# Mutations in an antibody Fv designed against an Mrr-like domain protein

The target is a bacterial protein containing a restriction system protein Mrr-like N-terminal domain, and the sequence used may represent only one domain. The binder, an antibody Fv, is modelled against a mostly helical surface with adjoining loops.

Target sequence: MVTKESLKQWIIECLQERNGSARPREVSKYVWDNYEADLKNSGDMLYTWQYDIRWAAQQLRDEGTLRPVNRRKDLPWELA

Starting Fv: VH: EVQLLESGGDLIQPGGSLRLSCAASGVTLSKYYMSWVRQAPGKGLEWVSIIRDDGTINYADSVKGRFTISRDNSKNTLYLQMHSLRAEDTAVYYCARLTKRLAFDVWGKGTTVTVSS VL: DIVMTQSPSFLSASVGDRVTITCRASQGIYFNLAWYQQKPGKAPKLLIQAASKLQSGVPSRFSGSGSGTEFTLTISSLQPEDFATYYCQQSLILPLTFGQGTKVEIK

A model of the two together, with the target as the first chain:
């Protein structure tokens, strides 16, 4: 079952694949390319996961796992 | 088959210097994250340093400023240059390959460094 | 730094026993945990990464579970070759840190 913990883990995985840094669109592509089947079996999250993943990224920043976003969107998400 | 073979461990006095080598076969080191991990006698495992495929380097705080990790791609060899050695640096030193998920999936046999007065 | 604490430190067991080793992280690491086996005089061997993903060639009697701060390595039926020291390792952020180890001995 896909959970918010799953989304956080998948963000971390994508960033690890990209030496600690990835743009939000790259994270979304990584998640779809690797976890499409899990998302399709997740009920309503199939329709909300792109919103949920941005919320998950904010949780990771609040927890100190990702670097704070100083300025605008389109900046890479970065592991701390 | 992927093999990592460390060498250069020795008995040395405090304050001394030593260079460890890790020769690789069956794998191109420059395509992977490589690391040194040490284990003091009768103790657990301690991460020492990482060099990533893009050349990015990090060290544990306990060795920062004293140890230097490097890689010679033409010789497919990883190095750990150690200076200002202390008794607490006494350990078996392993060369290891990391996955992108930062797990150690290939290990050498280890080389022993003893720092004793 | 993320401190990893294993329990128990020593475990005495017989062949055929079900063995459970626990690893706790000082902060949440999601699923970023690996388990290693080390026999005396040998290098560690990776058993499990990502909390539950068994490495190729590792017997199916080994399994891992957990997320967040609490993780478990289970050996469903202990074999003679499984007497070793086991380490957990968090794989989330540098510095990479290991638990202190759990030595599994013959009862």
């Amino acid at each position: 079952m896909v959970t918010k913990e799953s989304l956080k883990q998948w963000i971390i995985e994508c960033l690890q694949e990209r030496n600690g840094s990835a743009r939000p669109r790259e994270v979304s592509k990584y998640v779809w390319d690797n976890y499409e089947a899990d998302l399709k079996n997740s009920g309503d999250m199939l329709y909300t996961w792109q919103y949920d993943i941005r919320w998950a990224a904010q949780q990771l920043r609040d927890e100190g796992t990702l670097r704070p976003v100083n300025r605008r969107k389109d900046l890479p998400w970065e592991l701390a | 088959e992927v093999q990592l073979l460390e060498s250069g461990g020795d008995l040395i006095q405090p304050g001394g210097s030593l260079r460890l080598s890790c020769a690789a076969s069956g794998v191109t080191l420059s395509k992977y994250y490589m690391s040194w991990v040490r284990q003091a006698p009768g103790k657990g495992l301690e991460w020492v340093s990482i060099i990533r495929d893009d050349g990015t380097i990090n060290y544990a705080d306990s060795v920062k400023g004293r140890f230097t990790i490097s890689r010679d791609n033409s010789k497919n060899t990883l190095y750990l240059q150690m200076h200002s050695l202390r008794a607490e640096d006494t350990a078996v030193y392993y060369c290891a390959r990391l996955t992108k998920r930062l797990a150690f999936d290939v290990w050498g046999k280890g080389t022993t460094v003893t720092v004793s007065s | 730094d993320i401190v990893m604490t294993q329990s128990p430190s020593f475990l005495s067991a017989s062949v055929g026993d079900r063995v459970t080793i626990t690893c706790r992280a000082s902060q949440g690491i999601y699923f970023n945990l690996a388990w290693y086996q080390q026999k005396p005089g040998k290098a560690p061997k990776l058993l499990i990464q990502a909390a539950s993903k068994l490495q190729s060639g590792v017997p199916s009697r080994f399994s891992g579970s957990g997320s967040g701060t609490e993780f478990t390595l289970t050996i469903s039926s202990l074999q003679p070759e499984d007497f070793a020291t086991y380490y957990c390792q968090q794989s989330l952020i540098l510095p990479l840190t290991f638990g202190q180890g759990t030595k599994v001995e013959i009862k």

Binder residues carry the prefix H: (heavy chain) or L: (light chain), and unprefixed residues belong to the target. Numbering is sequential along each chain. All structures and outcomes here are computed, and no binding has been measured.

In the starting complex, the light chain covers Lys8, Gln9, Ile12, Gln16, Leu60, Glu63 and Thr65, while the heavy chain mainly meets Glu13, Glu17 and Asn19. Each design is compared with the parent sequence, meaning the best design up to that point.

## L:Phe31 to Tyr and L:Leu92 to Tyr

In our computational screen, this pair of tyrosines is predicted to weaken binding. In the parent, L:Phe31 of CDR-L1 rests against Gln9 and forms a backbone hydrogen bond to it, while L:Leu92 of CDR-L3 lies against Ile12 and Thr65. The larger, more polar side chains may fit poorly, but the design has no reliable pose to confirm this.

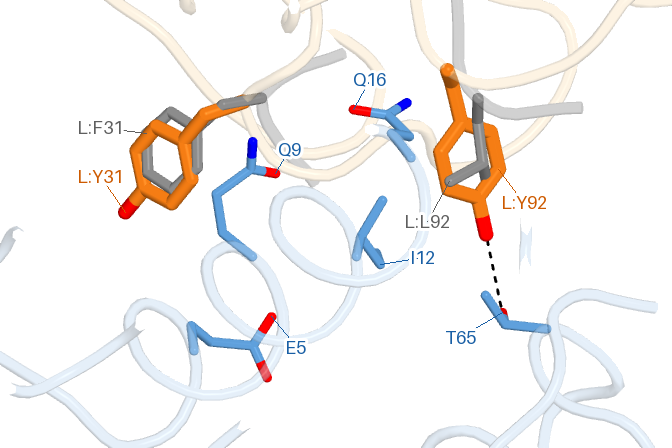
L:Phe31 to Tyr and L:Leu92 to Tyr, with old side chains in gray, new ones in orange, and target residues including Gln9, Ile12 and Thr65 in blue. Each close-up shows one of several predicted models, with close polar atoms joined by dashes; the text follows the consensus of the predictions, so the two can differ.

## H:Arg52 to Gly and L:Tyr30 to Asp

Per the model, these mutations probably impair recognition of the target. H:Arg52 only grazes Asn19, but L:Tyr30 packs against Lys8, Ile12 and Leu60 and hydrogen bonds to Glu63. Aspartate would offer little nonpolar surface and bring a negative charge toward Glu63, which may help explain why no convincing complex emerges.

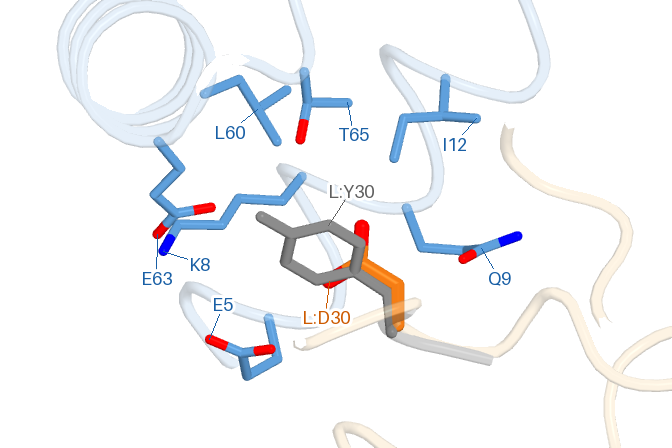
L:Tyr30 to Asp, overlaid on the parent pose near Lys8, Ile12, Leu60 and Glu63.

## H:Lys100 to Arg and L:Asn32 to Ile

When these mutations enter the parent sequence, predicted binding declines. H:Lys100 of CDR-H3 lies along Glu17 and hydrogen bonds to its backbone, and L:Asn32 hydrogen bonds to Gln9. The new contacts are uncertain. Arginine keeps the charge in a bulkier form, whereas an isoleucine side chain cannot form hydrogen bonds.

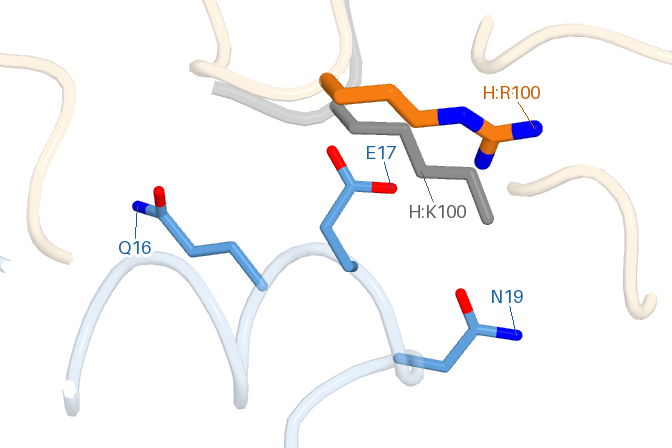
H:Lys100 to Arg, overlaid on the parent pose near Gln16, Glu17 and Asn19.

## L:Tyr30 to Met and L:Asn32 to Tyr

Relative to the parent sequence, this double mutation is computed to be worse. The Fv is no longer placed with confidence. Methionine lacks the ring and hydroxyl that L:Tyr30 presents to the target, and a tyrosine at L:32 may be too large to preserve the bond to Gln9.

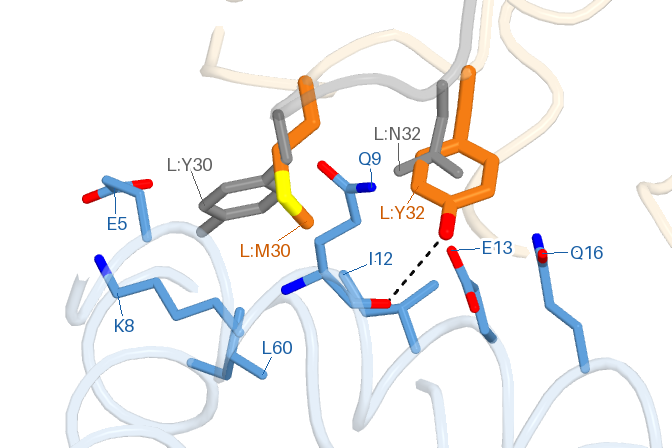
L:Tyr30 to Met and L:Asn32 to Tyr, with Lys8, Gln9, Ile12 and Leu60.

## L:Leu92 to Ala

Our screen predicts weaker binding for L:Leu92 to Ala alone. Alanine is probably too short to reach Ile12 and Thr65 as leucine does, and no dependable pose remains. This suggests that nonpolar packing here helps seat the light chain.

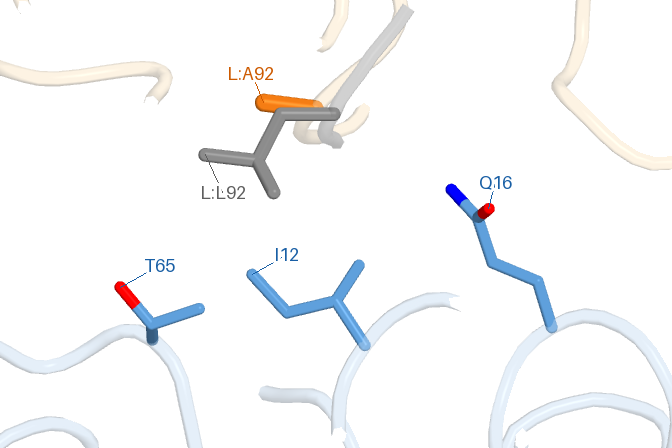
L:Leu92 to Ala, overlaid on the parent pose near Ile12, Gln16 and Thr65.

## H:Asp54 to Thr and L:Leu92 to Tyr

According to the model, this pair probably impairs recognition. It replaces both a hydrogen bond partner of Asn19, H:Asp54, and the leucine beside Ile12, leaving the interface unresolved. L:92 may tolerate only a narrow range of sizes, although tyrosine is not tested there alone.

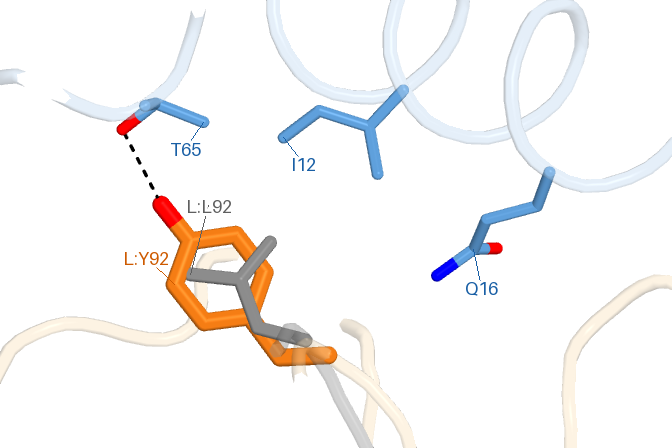
L:Leu92 to Tyr, with Ile12, Gln16 and Thr65.

## H:Arg52 to Leu

When H:Arg52 to Leu is introduced by itself, modelled binding declines. The arginine's marginal contact with Asn19 does not explain why the complex becomes ill defined. It may instead support the shape of the surrounding binder loops.

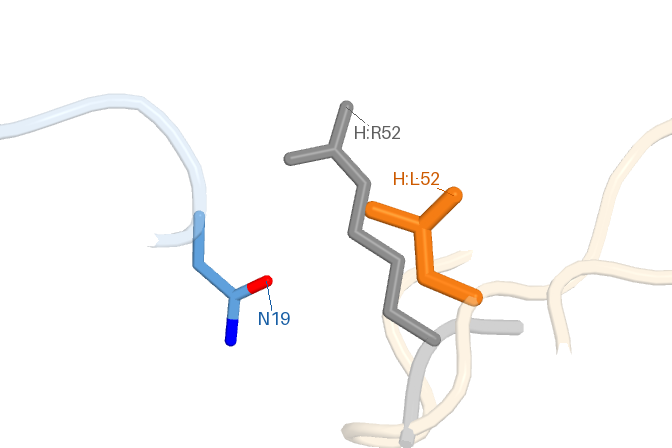
H:Arg52 to Leu, with Asn19.

## H:Arg52 to Lys and H:Lys100 to Tyr

Against the parent sequence, this design is predicted to bind less well. It retains the charge at H:52 but replaces the flexible cation beside Glu17 with a neutral ring. No trustworthy pose results, and either mutation could be responsible.

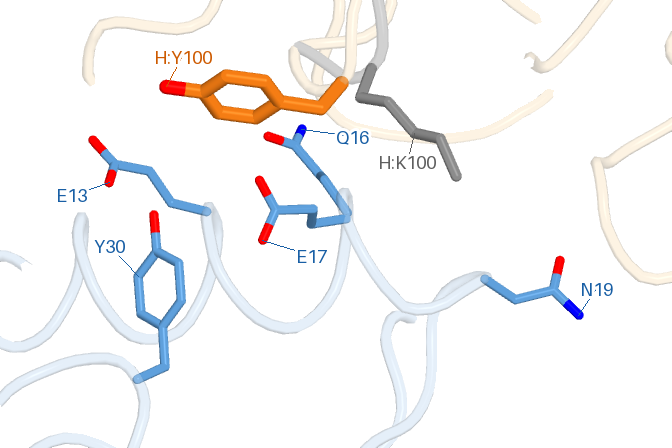
H:Lys100 to Tyr, with Glu13, Gln16, Glu17 and Asn19.

## H:Arg101 to His and L:Phe31 to Asn

In our screen, these mutations are predicted to weaken binding. H:Arg101 lies against Glu13 and Glu17, forms a salt bridge with Glu17, and hydrogen bonds to the target's own Tyr30. Histidine, shorter and mostly neutral, probably suits this acidic patch less. The effect of L:Asn31 beside Gln9 is unclear, as is the overall pose.

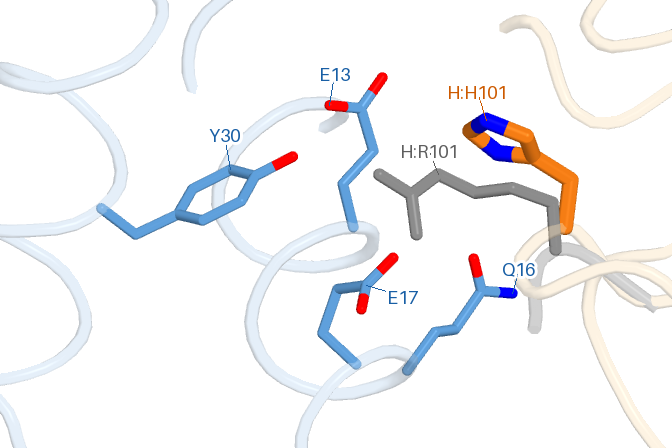
H:Arg101 to His, overlaid on the parent pose near Glu13, Glu17 and target Tyr30.

## H:Arg52 to Asn and H:Lys100 to Gln

Per the model, these two amides probably impair recognition. Both can form hydrogen bonds, but each removes a positive charge, near Asn19 and Glu17 respectively. Reduced attraction to the acidic helix may contribute, though the Fv finds no clear placement.

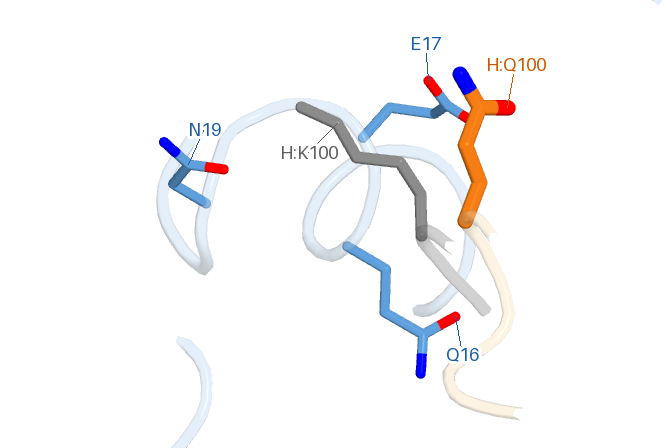
H:Lys100 to Gln, overlaid on the parent pose near Gln16, Glu17 and Asn19.

## H:Lys100 to Thr and L:Phe31 to Asn

With these mutations in the parent sequence, expected binding declines. The short, branched threonine is unlikely to reach the Glu17 backbone as lysine does, and asparagine changes the surface offered to Gln9. The modelled complex is too uncertain to show either effect.

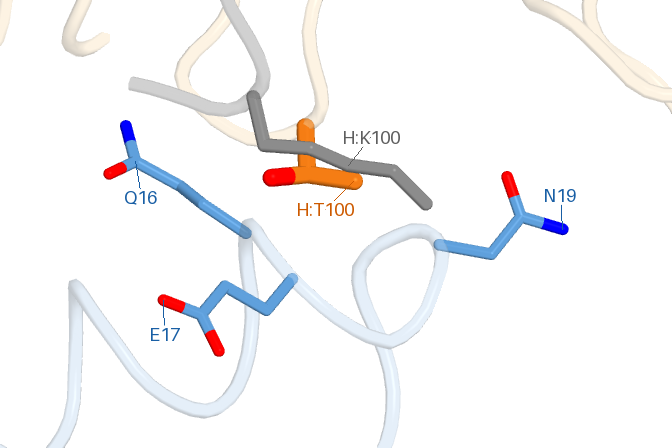
H:Lys100 to Thr, with Gln16, Glu17 and Asn19.

## H:Arg101 to Asn and L:Tyr30 to Lys

Compared with the parent sequence, this pair gives a worse prediction. Asparagine cannot form a salt bridge with Glu17, and lysine would replace aromatic packing with a positive charge near Lys8. No credible pose is found, and the starting Fv remains the parent.

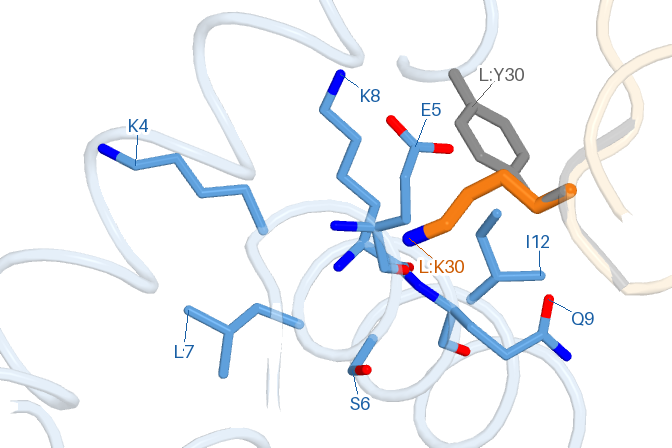
L:Tyr30 to Lys, overlaid on the parent pose near Glu5, Lys8, Gln9 and Ile12.

## H:Thr28 to Ile and L:Ile93 to Arg

In our computational screen, this pair is predicted to strengthen binding greatly. H:28, in CDR-H1, has no consistent target contact before or after. L:Ile93 also has none, but the longer arginine brushes Gly64 and Thr65.

Nearby, L:Tyr30 gains packing and a hydrogen bond with Thr65, while L:Leu92 loses its packing on that residue. The benefit may therefore come indirectly, from a reseating of the light chain against this target loop. Neither mutation can be credited alone, and both are carried forward.

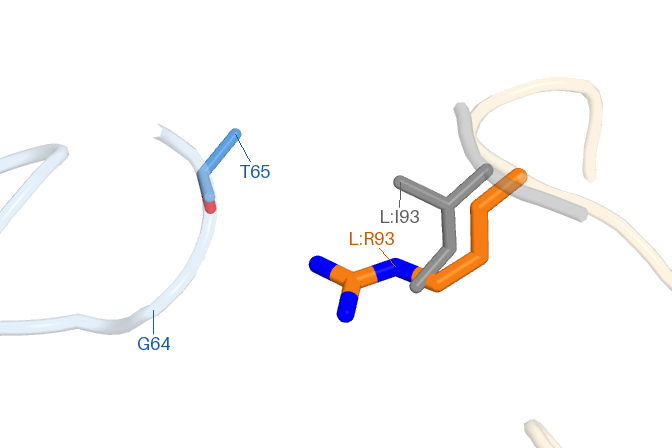
L:Ile93 to Arg, with Gly64 and Thr65.

## L:Phe31 to Glu

Per the model, L:Phe31 to Glu probably enhances recognition. In the current parent, phenylalanine lies against both Glu5 and Gln9. Glutamate gives up Glu5 but keeps the packing and backbone hydrogen bond with Gln9, so these contacts do not require a ring. Elsewhere, H:Arg101 gains a salt bridge with Glu13, which may contribute to a gain that the local contacts do not explain. The mutation joins the parent sequence.

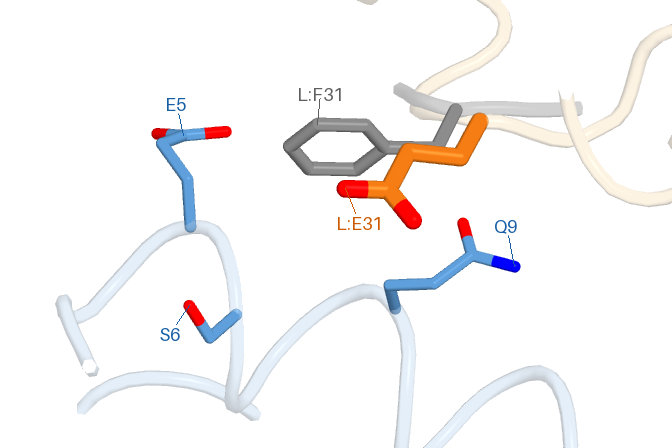
L:Phe31 to Glu, with Glu5, Ser6 and Gln9.

## H:Arg101 to Lys and L:Asn32 to Ala

When these mutations are introduced into the parent sequence, predicted binding declines sharply. Lysine keeps the charge but lacks the broad guanidinium group with which arginine can engage Glu13, Glu17 and target Tyr30 together. Alanine removes the amide that bonds to Gln9. Either loss could account for the lack of a reliable pose, and neither mutation is kept.

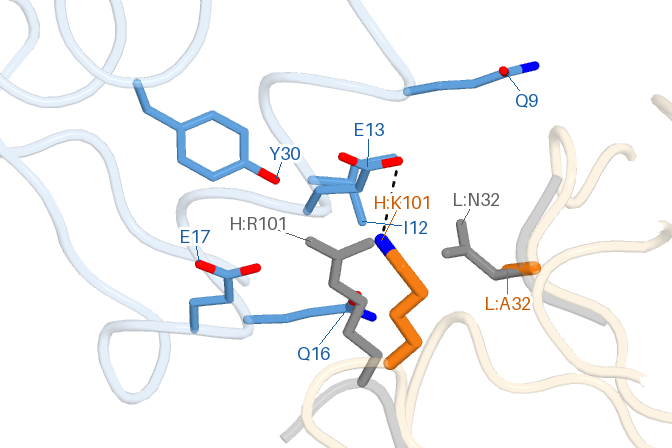
H:Arg101 to Lys and L:Asn32 to Ala, with Gln9, Glu13, Glu17 and target Tyr30.

## H:Asp53 to Thr and L:Tyr30 to Met

Relative to the parent sequence, this design is computed to be far worse. H:Asp53 makes only slight contact with Asn19 in this parent, whereas L:Tyr30 has extensive packing and hydrogen bonds to Glu63 and Thr65. Losing the tyrosine is the likelier cause, although it is not isolated and the new interface is unresolved. The parent is unchanged.

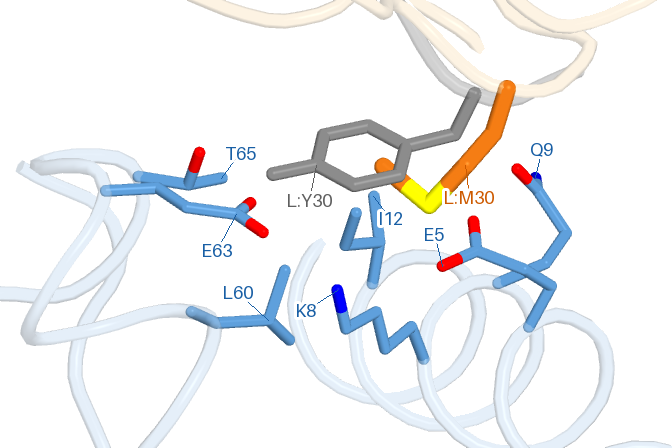
L:Tyr30 to Met, with Lys8, Ile12, Leu60, Glu63 and Thr65.

## H:Lys31 to Asp and L:Ser91 to Thr

Our screen predicts that this pair strengthens binding. H:31 makes no persistent contact with the target as either residue, and L:Thr91 keeps the backbone hydrogen bond that serine makes to Gln16. These contacts do not explain the gain. The charge reversal might alter longer-range electrostatics, or the branched threonine might steady CDR-L3. Both mutations are kept.

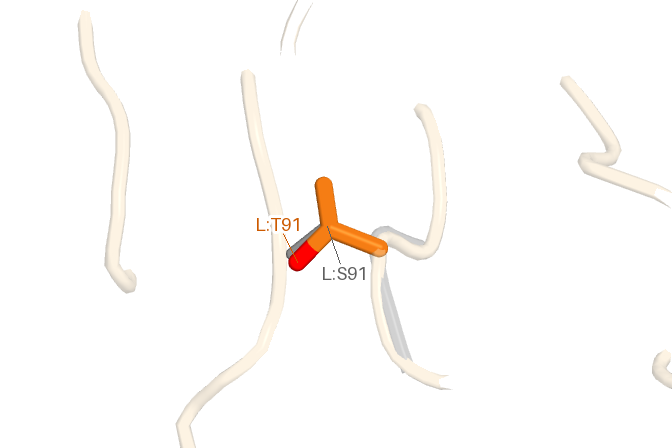
L:Ser91 to Thr, with no target residue near enough to be drawn.

## The resulting Fv

The best design combines H:Thr28 to Ile, H:Lys31 to Asp, L:Phe31 to Glu, L:Ser91 to Thr and L:Ile93 to Arg. It is predicted to bind far better than the starting Fv, and its interface is modelled with confidence.

Final Fv: VH: EVQLLESGGDLIQPGGSLRLSCAASGVILSDYYMSWVRQAPGKGLEWVSIIRDDGTINYADSVKGRFTISRDNSKNTLYLQMHSLRAEDTAVYYCARLTKRLAFDVWGKGTTVTVSS VL: DIVMTQSPSFLSASVGDRVTITCRASQGIYENLAWYQQKPGKAPKLLIQAASKLQSGVPSRFSGSGSGTEFTLTISSLQPEDFATYYCQQTLRLPLTFGQGTKVEIK

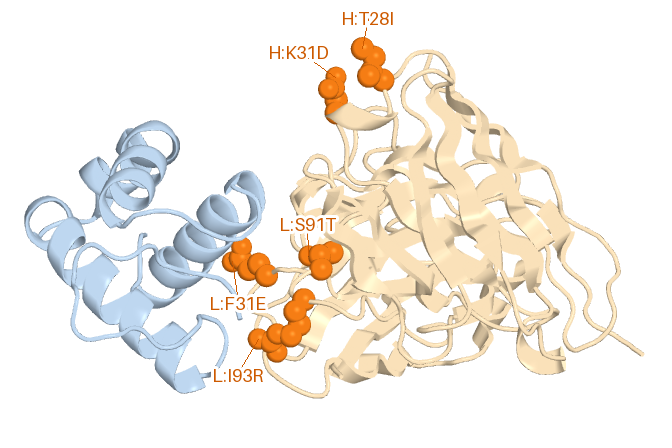
The whole final complex, with the target in pale blue, the binder in pale orange and side chains that differ from the start as orange spheres.

## What the predictions favor

On the light chain, the predictions favor tyrosine at L:30, where it covers Lys8, Ile12, Leu60 and Thr65 and hydrogen bonds to Glu63 and Thr65. They also favor a medium-sized nonpolar residue, L:Leu92, against Ile12, and a small amide, L:Asn32, facing Gln9. L:31 and L:91 bond through the backbone to Gln9 and Gln16 and allow some side-chain change. Glutamate at L:31 is the only individually isolated improvement, while L:Arg93 with H:Ile28, and L:Thr91 with H:Asp31, are favored as pairs.

On the heavy chain, the predictions favor hydrogen bond partners for Asn19, supplied in the final complex by H:Tyr33, H:Asp53 and H:Lys100. Long basic side chains appear to suit the acidic helix, with H:Lys100 against Glu17 and H:Arg101 against Glu13, although the earlier salt bridges are absent from the final model.

The clearest changes to avoid are L:Leu92 to Ala and H:Arg52 to Leu, each unfavorable alone. Every design that replaces L:Tyr30, L:Asn32, H:Lys100 or H:Arg101 also fares worse, though always alongside a second mutation. Overall, the predictions favor preserving these side chains and varying positions that lie at the edge of the interface or bond through the backbone.